The target was a DUF3892 domain-containing protein from Eubacteriales, possibly a single domain of it. Its site combined a helix face, a stretch of strand and neighbouring loops, and the binder was a 125-residue nanobody. All structures and binding outcomes described here were predicted by computation, and none came from an experiment.

Target sequence: MVLNMKITAVKKDSNGTITEYKLDNGTVINQEQAIQMAENHQLEGCNVGTARNGKKYIRSNADGDESNNLDQLPTF

Starting nanobody: QVQLVETGGGLVQAGGSLRLSCAASGRTSSDYTMAWFRQAPGTEREFVALIMEKGGTIYADSVKGRFVISRDNDKNMAYLQMNSLKSEDTAIYYCGAALDFSRVDFTRRDAYDYWGQGTQVTVSS

The two are predicted to dock like this:
């Protein structure tokens, strides 16, 4: 069994910034936990980017599947 | 109605390795998150590592790269492989189980419904 988790919903702050992620088993994780899981290849459809200031962030994989975009997921 | 028993603690020299086991009983399903926490004298119980029922893992920064959590769902067991041990790893290690996946922060001790009695790990210099 492949043990990749999927992000199914996001929570955003008042600026529209994602602060939490809901996984397909219902577990809710924060940004730092999501980065750790993505770096360990545990999150389907996502990878880790690094901003110019060195901060890591979660992003959707670039291969054109807009249904996997984090911005298009339901909010909770 | 879940009982947790930790084993595998002991005395080990710095740089050494130790493997902890946590046996869960009282349920036949494996639909819970298991975690290890630790408590050194004079401190609060702190998060070490967790493993979700489907195998997702999260580690505390202080142990990342040195400790590996795993589980065997058929046996209702969780394991903590501890490598490159340091004196600051000396603590009582507790196994916890959380049955409610809707909780927000599983690195907090109050997310866990059941706890074992703990096993002592002592790292000598």
């Amino acid at each position: 069994m492949v043990l990749n988790m999927k992000i199914t919903a996001v929570k955003k702050d008042s600026n529209g910034t994602i602060t939490e992620y809901k996984l397909d088993n219902g577990t809710v994780i924060n940004q730092e936990q999501a980065i750790q899981m993505a770096e360990n290849h545990q999150l389907e459809g996502c990878n880790v980017g690094t901003a110019r200031n060195g901060k890591k962030y979660i992003r959707s994989n670039a291969d054109g599947d807009e249904s996997n975009n984090l911005d298009q997921l339901p909010t909770f | 109605q879940v009982q947790l028993v930790e084993t595998g603690g002991g005395l080990v020299q710095a740089g050494g390795s130790l493997r902890l086991s946590c046996a869960a009983s009282g349920r036949t399903s494996s639909d819970y998150t298991m975690a290890w926490f630790r408590q050194a004298p004079g401190t609060e119980r702190e998060f070490v590592a967790l493993i979700m029922e489907k195998g997702g893992t999260i580690y505390a920064d202080s142990v990342k790269g040195r400790f590996v959590i795993s589980r065997d769902n058929d046996k209702n067991m969780a394991y903590l492989q501890m490598n490159s041990l340091k004196s600051e790893d000396t603590a009582i290690y507790y196994c916890g189980a959380a049955l409610d996946f809707s909780r927000v922060d599983f690195t907090r001790r109050d997310a866990y419904d059941y706890w074992g009695q703990g096993t002592q790990v002592t790292v000598s210099s």

Numbering is sequential along each chain, and residues belong to the nanobody unless marked as the target's.

CDR2 supplied most of the starting interface. Met52 lay against target Leu23, Thr27 and Met37, Ile58 against target Gln33 and Met37, and Lys54 against target Met5. Hydrogen bonds joined Glu53 to target Asn25, Thr57 to target Gln42, and the Tyr59 backbone to target Gln36, which framework Lys64 also touched. In CDR3, Val104 and Phe106 rested on target Val28 and Thr27 respectively, and Asp105 hydrogen-bonded to target Gln33. Each step was made on, and compared with, the best design so far, called the template.

## Step 1: Positions 56, 58, 103 and 105

Gly56 to Ser, Ile58 to Thr, Arg103 to Lys and Asp105 to His were together predicted to diminish binding sharply. The variant could not be placed reliably on the target. Threonine may have been too polar to replace isoleucine against target Met37, and histidine may not have kept the aspartate's hydrogen bond to target Gln33. The starting design remained the template.

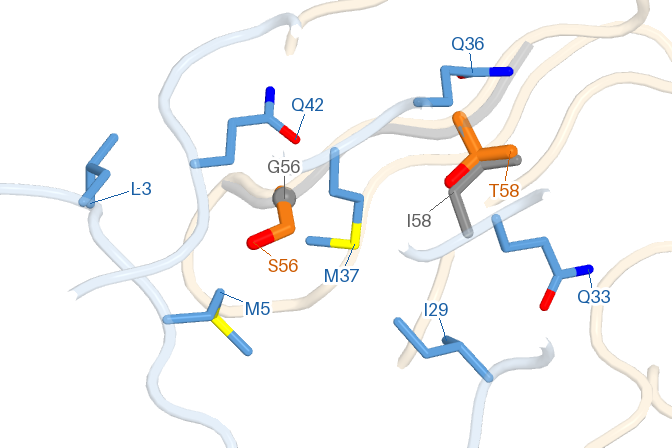
Ile58 to Thr and Gly56 to Ser are overlaid on the template's pose, with old side chains gray, new ones orange and target residues, including Gln33, Met37 and Gln42, blue. Each close-up shows one of several predicted models, with close polar atoms joined by dashes; the text counts only contacts that most of the models share.

## Step 2: Positions 53 and 58

Glu53 to Lys with Ile58 to Val was expected to reduce affinity and was set aside. No dependable pose emerged. Lysine reversed the charge of the side chain bonded to target Asn25, while valine, a carbon short of isoleucine, perhaps covered target Gln33 and Met37 less fully.

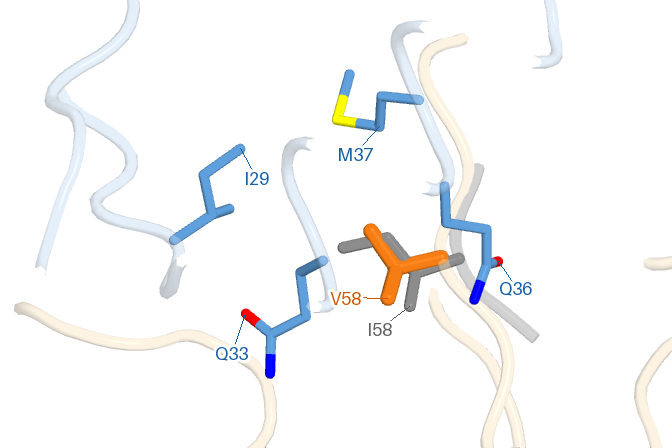
Ile58 to Val is shown beside target Ile29, Gln33, Gln36 and Met37.

## Step 3: Positions 57 and 104

The pair Thr57 to Glu and Val104 to Met was predicted to be deleterious and was dropped. Each substitution replaced a compact, branched side chain with a long, flexible one. That could have disturbed the hydrogen bonding to target Gln42 or the packing against target Val28, though the variant's position was too uncertain to tell.

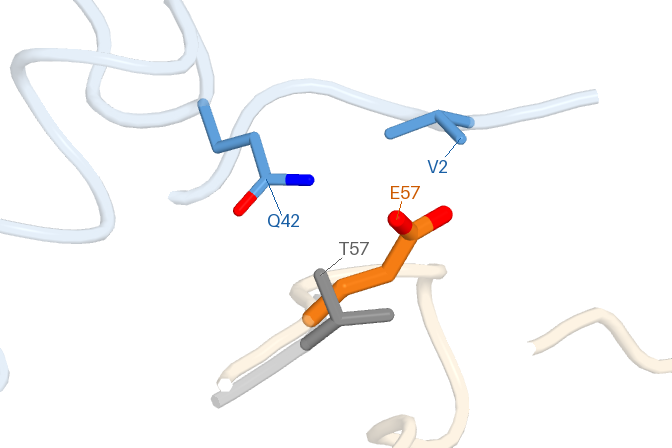
Thr57 to Glu appears with target Val2 and Gln42.

## Step 4: Positions 53, 56, 59 and 101

Combining Glu53 to Gln, Gly56 to Val, Tyr59 to Asp and Phe101 to Val was expected to reduce affinity greatly, so the template stood. The complex was not modelled with confidence. Gly56 had just reached target Met37 and Gln42, where a branched side chain might crowd the interface or strain the loop. Losing the aromatic rings could also have mattered.

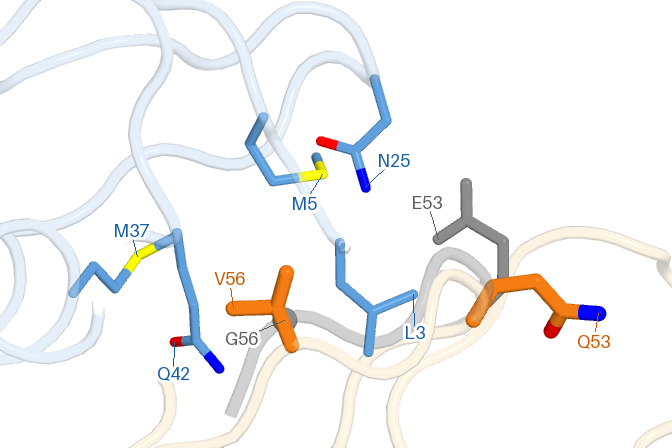
Gly56 to Val and Glu53 to Gln are drawn near target Asn25, Met37 and Gln42.

## Step 5: Positions 53, 54, 56 and 107

Glu53 to Gln, Lys54 to Thr, Gly56 to Leu and Thr107 to Arg were predicted to be strongly deleterious and were not kept. Without a trustworthy pose, only the old contacts offered clues. Threonine may have been too short to reach target Met5 as lysine had, and leucine added bulk beside target Met37 and Gln42.

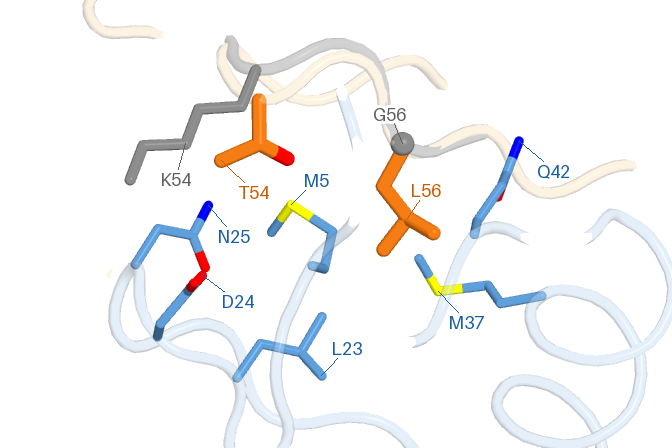
Lys54 to Thr and Gly56 to Leu are overlaid on the template's pose near target Met5, Met37 and Gln42.

## Step 6: Positions 54 and 104

Lys54 to Arg with Val104 to Ser was predicted to boost binding, and this variant became the template. Where lysine had leaned on target Met5, arginine formed a salt bridge with target Asp24, packed against target Leu3 and made a backbone-to-backbone hydrogen bond with that leucine. Met52 picked up target Met5, and Ser104 stayed against target Val28.

Arginine's long reach and broad, positively charged tip suit a carboxylate partner. The new contacts made it the likelier source of the gain, although neither substitution was tried alone.

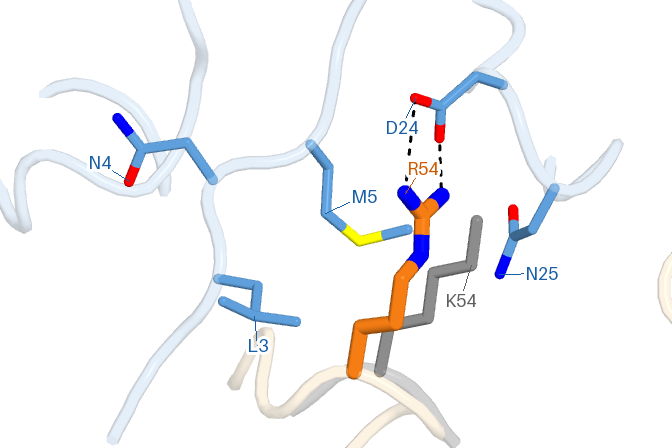
Lys54 to Arg is shown among target Leu3, Asn4, Met5, Asp24 and Asn25.

## Step 7: Positions 53, 54, 101 and 110

Together, Glu53 to Ser, Arg54 to Phe, Phe101 to Ser and Asp110 to Ser were expected to reduce affinity steeply and were discarded. No reliable arrangement was found. Phenylalanine could not form arginine's salt bridge with target Asp24, a plausible cause. Phe101 had only grazed the target, and Asp110 had made no consistent contact.

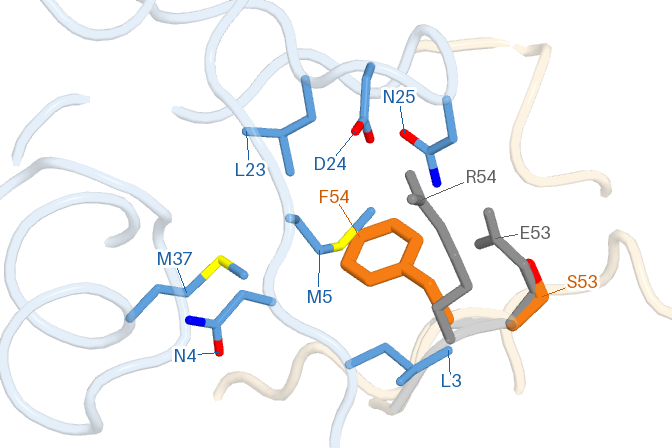
Arg54 to Phe and Glu53 to Ser are overlaid on the template's pose beside target Leu3, Asp24 and Asn25.

## Step 8: Positions 58 and 59

Ile58 to Leu and Tyr59 to His were predicted to diminish binding substantially, leaving the template unchanged. The pose was uncertain. Leucine matches isoleucine in size but branches differently, so the fit against target Gln33 and Met37 may have depended on shape. Alternatively, histidine may have shifted the backbone that bonded to target Gln36.

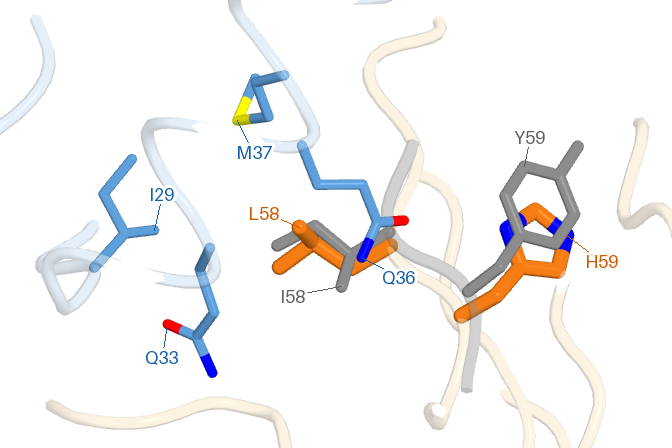
Ile58 to Leu and Tyr59 to His appear with target Gln33, Gln36 and Met37.

## Step 9: Positions 52 and 53

Changing Met52 to Ile and Glu53 to Met was predicted to be highly deleterious, and neither was retained. The variant had no convincing placement. Met52 had fitted among target Met5, Leu23 and Met37, a hydrophobic patch that the shorter, stiffer isoleucine might not reach. Methionine at 53 was also a poor hydrogen-bond partner for target Asn25.

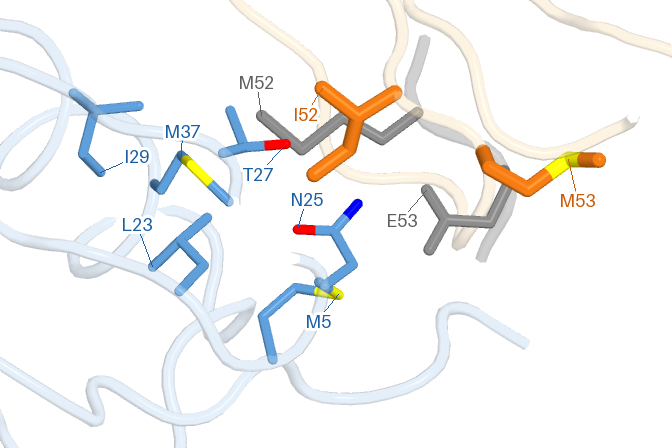
Met52 to Ile and Glu53 to Met are drawn with target Met5, Leu23, Asn25 and Met37.

## Step 10: Positions 102 and 103

Ser102 to Tyr with Arg103 to Lys was expected to reduce affinity, so the template held. Tyrosine settled against target Gly26, which serine had only brushed, and lysine kept arginine's marginal contact with target Val28. These contacts did not explain the decline.

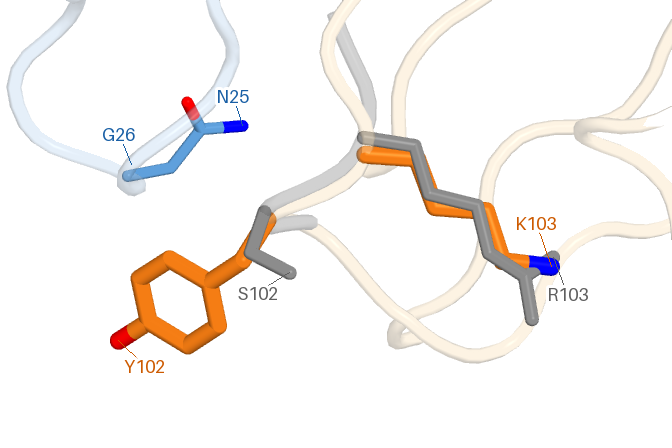
Ser102 to Tyr and Arg103 to Lys are shown near target Asn25 and Gly26.

## Step 11: Positions 53 and 104

The substitutions Glu53 to Tyr and Ser104 to Asp were predicted to diminish binding and were left behind. Tyrosine lost the hydrogen bond and packing with target Asn25. Aspartate only skimmed target Val28 and came near target Glu20, where like charges may have repelled. Phe101 gained packing against target Gly26, apparently too little to compensate.

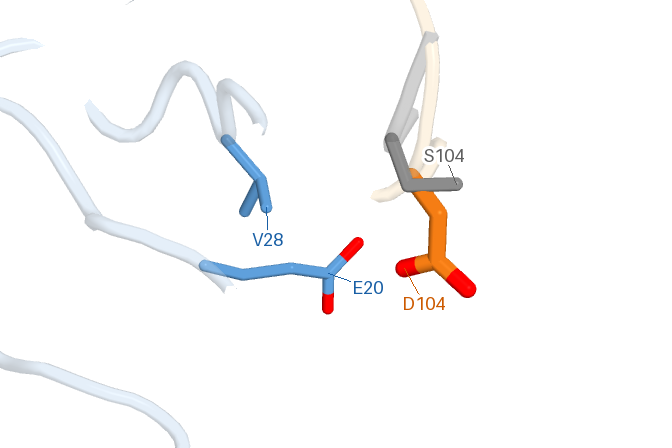
Ser104 to Asp appears beside target Glu20 and Val28.

## Step 12: Positions 53, 57, 59 and 101

A variant carrying Glu53 to Arg, Thr57 to Ile, Tyr59 to Val and Phe101 to Tyr was predicted to be severely deleterious and was dropped. Its contacts could not be assigned with confidence. Isoleucine kept threonine's branching but lacked the hydroxyl that had bonded to target Gln42, and valine may have unsettled the nearby backbone bond to target Gln36.

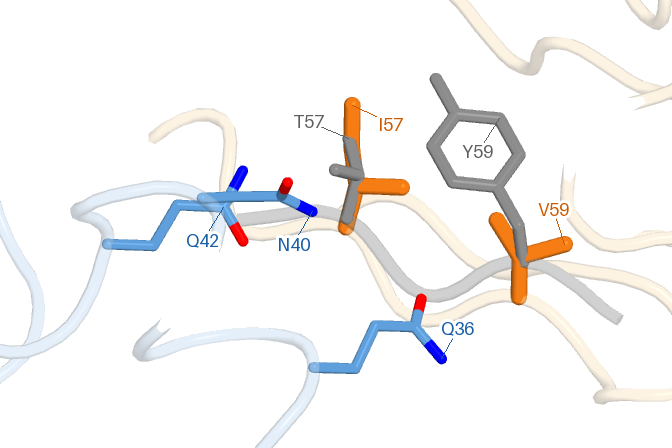
Thr57 to Ile and Tyr59 to Val are shown with target Gln36, Asn40 and Gln42.

## Step 13: Positions 56, 59, 101 and 102

Gly56 to Thr, Tyr59 to Pro, Phe101 to Trp and Ser102 to Tyr were expected to reduce affinity by a wide margin, and the template stayed. No credible pose resulted. Proline constrains the backbone and lacks an amide hydrogen, probably a poor match for a position that held target Gln36 through its backbone. The other substitutions all added bulk near the target surface.

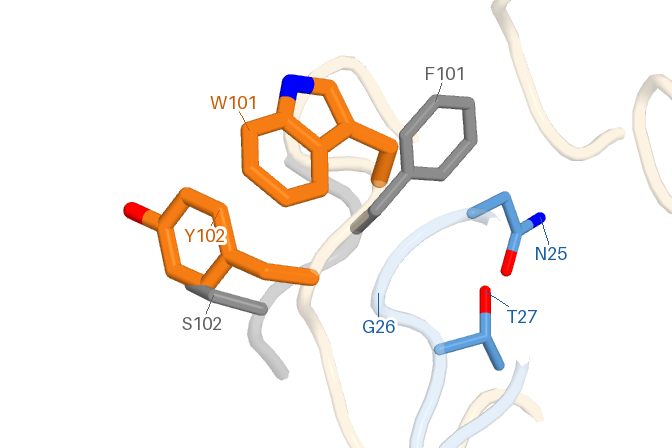
Phe101 to Trp and Ser102 to Tyr are overlaid on the template's pose by target Asn25, Gly26 and Thr27.

## Step 14: Positions 53 and 107

Pairing Glu53 to Thr with Thr107 to Ile was predicted to be deleterious, and the pair was not adopted. Thr53 no longer engaged target Asn25, while Ile107 touched target Gln33 as lightly as threonine had. The likely cost was a hydrogen bond and some packing given up for nothing in return.

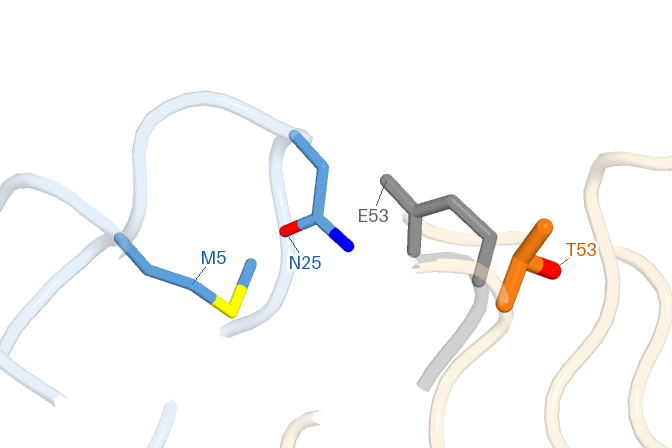
Glu53 to Thr is drawn near target Met5 and Asn25.

## Step 15: Positions 53, 57, 59 and 105

Glu53 to Arg, Thr57 to Pro, Tyr59 to Met and Asp105 to Asn were predicted to diminish binding greatly and were discarded. The placement was unreliable. Thr57 had held target Gln42 through both backbone and side chain, an arrangement that proline was unlikely to preserve. Asp105 had only a faint contact with target Gln33 in this template.

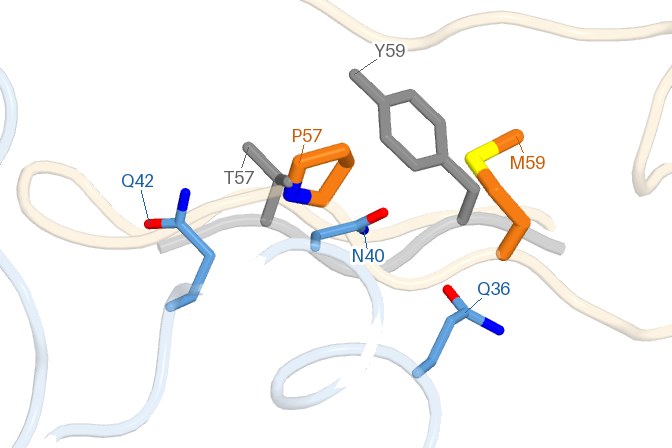
Thr57 to Pro and Tyr59 to Met appear beside target Gln36, Asn40 and Gln42.

## Step 16: Positions 53, 101, 106 and 107

Together, Glu53 to Ser, Phe101 to Lys, Phe106 to Ile and Thr107 to Asp were expected to enhance affinity, and all were carried into a new template. Asp107 hydrogen-bonded to target Gln33, whose amide suits a carboxylate partner and which threonine had scarcely reached. Ile106 preserved the packing against target Thr27, Lys101 remained peripheral, and Ser53 gave up the contact with target Asn25.

Unchanged residues altered their contacts too. The Arg103 backbone bonded to the backbones of target Gly26 and Val28, much as neighbouring strands pair. Arg54 stopped packing against target Leu3 but bonded to the backbone of target Asn4 and kept its salt bridge. These gains plausibly outweighed the loss at position 53, though no single substitution could be credited.

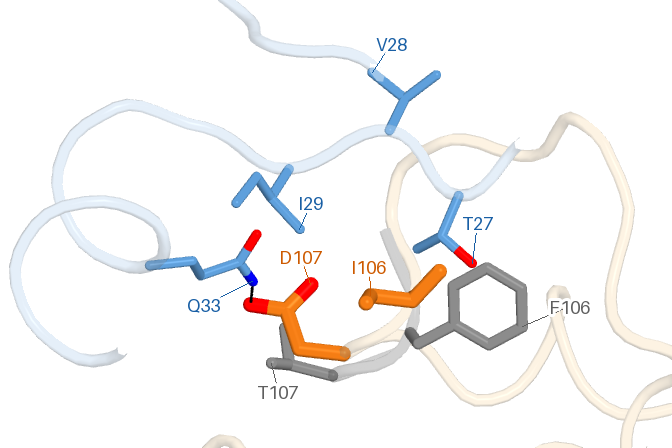
Phe106 to Ile and Thr107 to Asp are shown with target Thr27, Val28, Ile29 and Gln33.

## Step 17: Positions 58 and 103

Ile58 to Met with Arg103 to His was predicted to be strongly deleterious, so the step 16 template remained. The variant lacked a well-defined pose. Methionine, though hydrophobic, may not have reproduced isoleucine's fit against target Gln33 and Met37. Histidine could instead have disturbed the backbone pairing with target Gly26 and Val28.

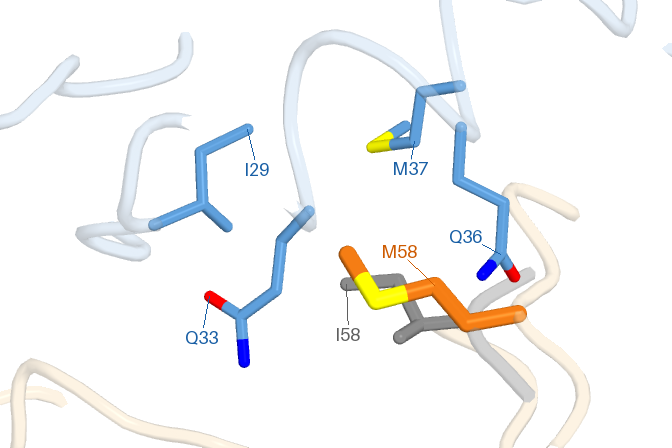
Ile58 to Met is drawn beside target Ile29, Gln33, Gln36 and Met37.

## Step 18: Positions 54, 58, 104 and 106

Combining Arg54 to His, Ile58 to Asp, Ser104 to Arg and Ile106 to Asp was expected to reduce affinity sharply, and none was kept. No dependable complex emerged. Histidine, shorter and mostly uncharged, probably could not sustain the salt bridge to target Asp24. The aspartates put charge where isoleucines had packed against target Met37 and Thr27, and burying an unpaired charge is costly.

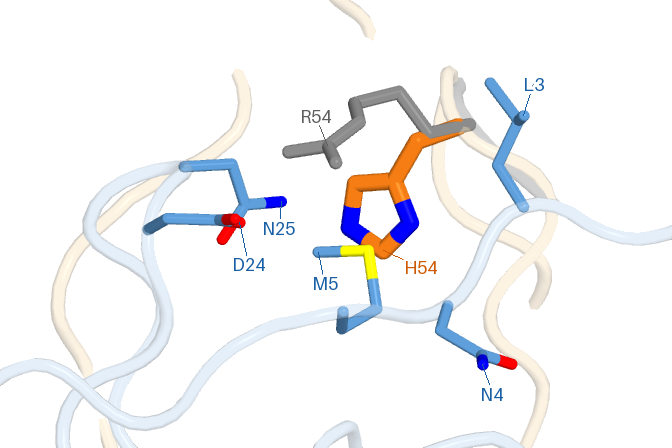
Arg54 to His is overlaid on the template's pose near target Asn4, Met5 and Asp24.

## Step 19: Positions 100 and 103

Asp100 to Tyr and Arg103 to Thr were predicted to diminish binding and were not adopted. Tyrosine packed against target Asn25, which aspartate had only grazed, but Thr103 lost the backbone bonds to target Gly26 and Val28. The added packing seemed a poor exchange, and the side chain at 103 may have helped to position its own backbone.

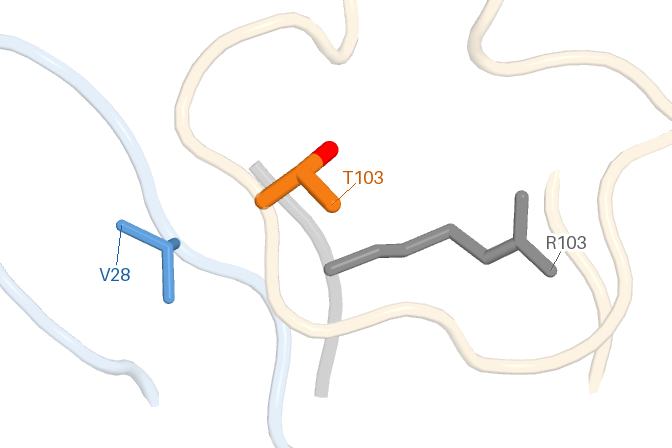
Arg103 to Thr appears with target Val28.

## What the predictions favored

The best design came from step 16 and carried Glu53 to Ser, Lys54 to Arg, Phe101 to Lys, Val104 to Ser, Phe106 to Ile and Thr107 to Asp. Together these were predicted to boost binding greatly over the start, with an interface modelled at moderate confidence.

Final nanobody: QVQLVETGGGLVQAGGSLRLSCAASGRTSSDYTMAWFRQAPGTEREFVALIMSRGGTIYADSVKGRFVISRDNDKNMAYLQMNSLKSEDTAIYYCGAALDKSRSDIDRRDAYDYWGQGTQVTVSS

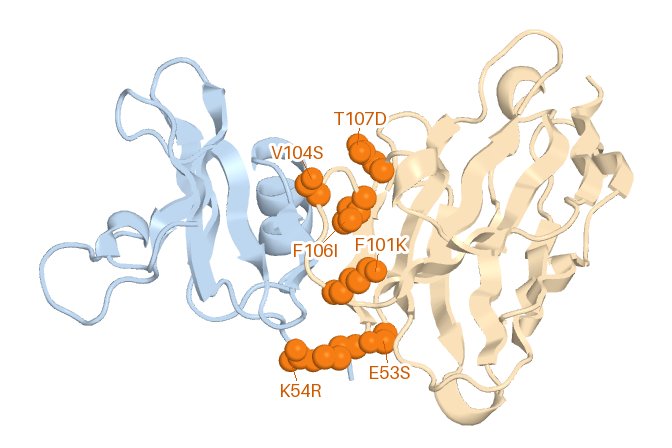
The whole final complex is shown with the target pale blue, the nanobody pale orange and side chains that differ from the start as orange spheres.

Because substitutions always came in groups, preferences at single positions remained inferences. In CDR2, the predictions favored flexible, hydrophobic Met52 against target Leu23 and Met37, and branched Ile58 against target Gln33 and Met37. Around this core they favored polar anchors: the long, positive Arg54 for target Asp24, the hydroxyl and backbone of Thr57 for target Gln42, and the Tyr59 backbone for target Gln36, with Lys64 packed alongside.

In CDR3, they favored Arg103 with its backbone paired to target Gly26 and Val28, a small uncharged residue at 104 against target Val28, a hydrophobic one at 106 against target Thr27, and a hydrogen-bond acceptor such as aspartate at 107 for target Gln33.

The predictions disfavored every variant that enlarged Gly56, replaced Met52, Arg54, Thr57, Ile58, Tyr59 or Arg103, or put a long or charged side chain at 104. Even close hydrophobic relatives of Ile58 appeared only in poorer designs. Positions 53 and 101 could change, but did so favorably only alongside new hydrogen bonds elsewhere in the interface.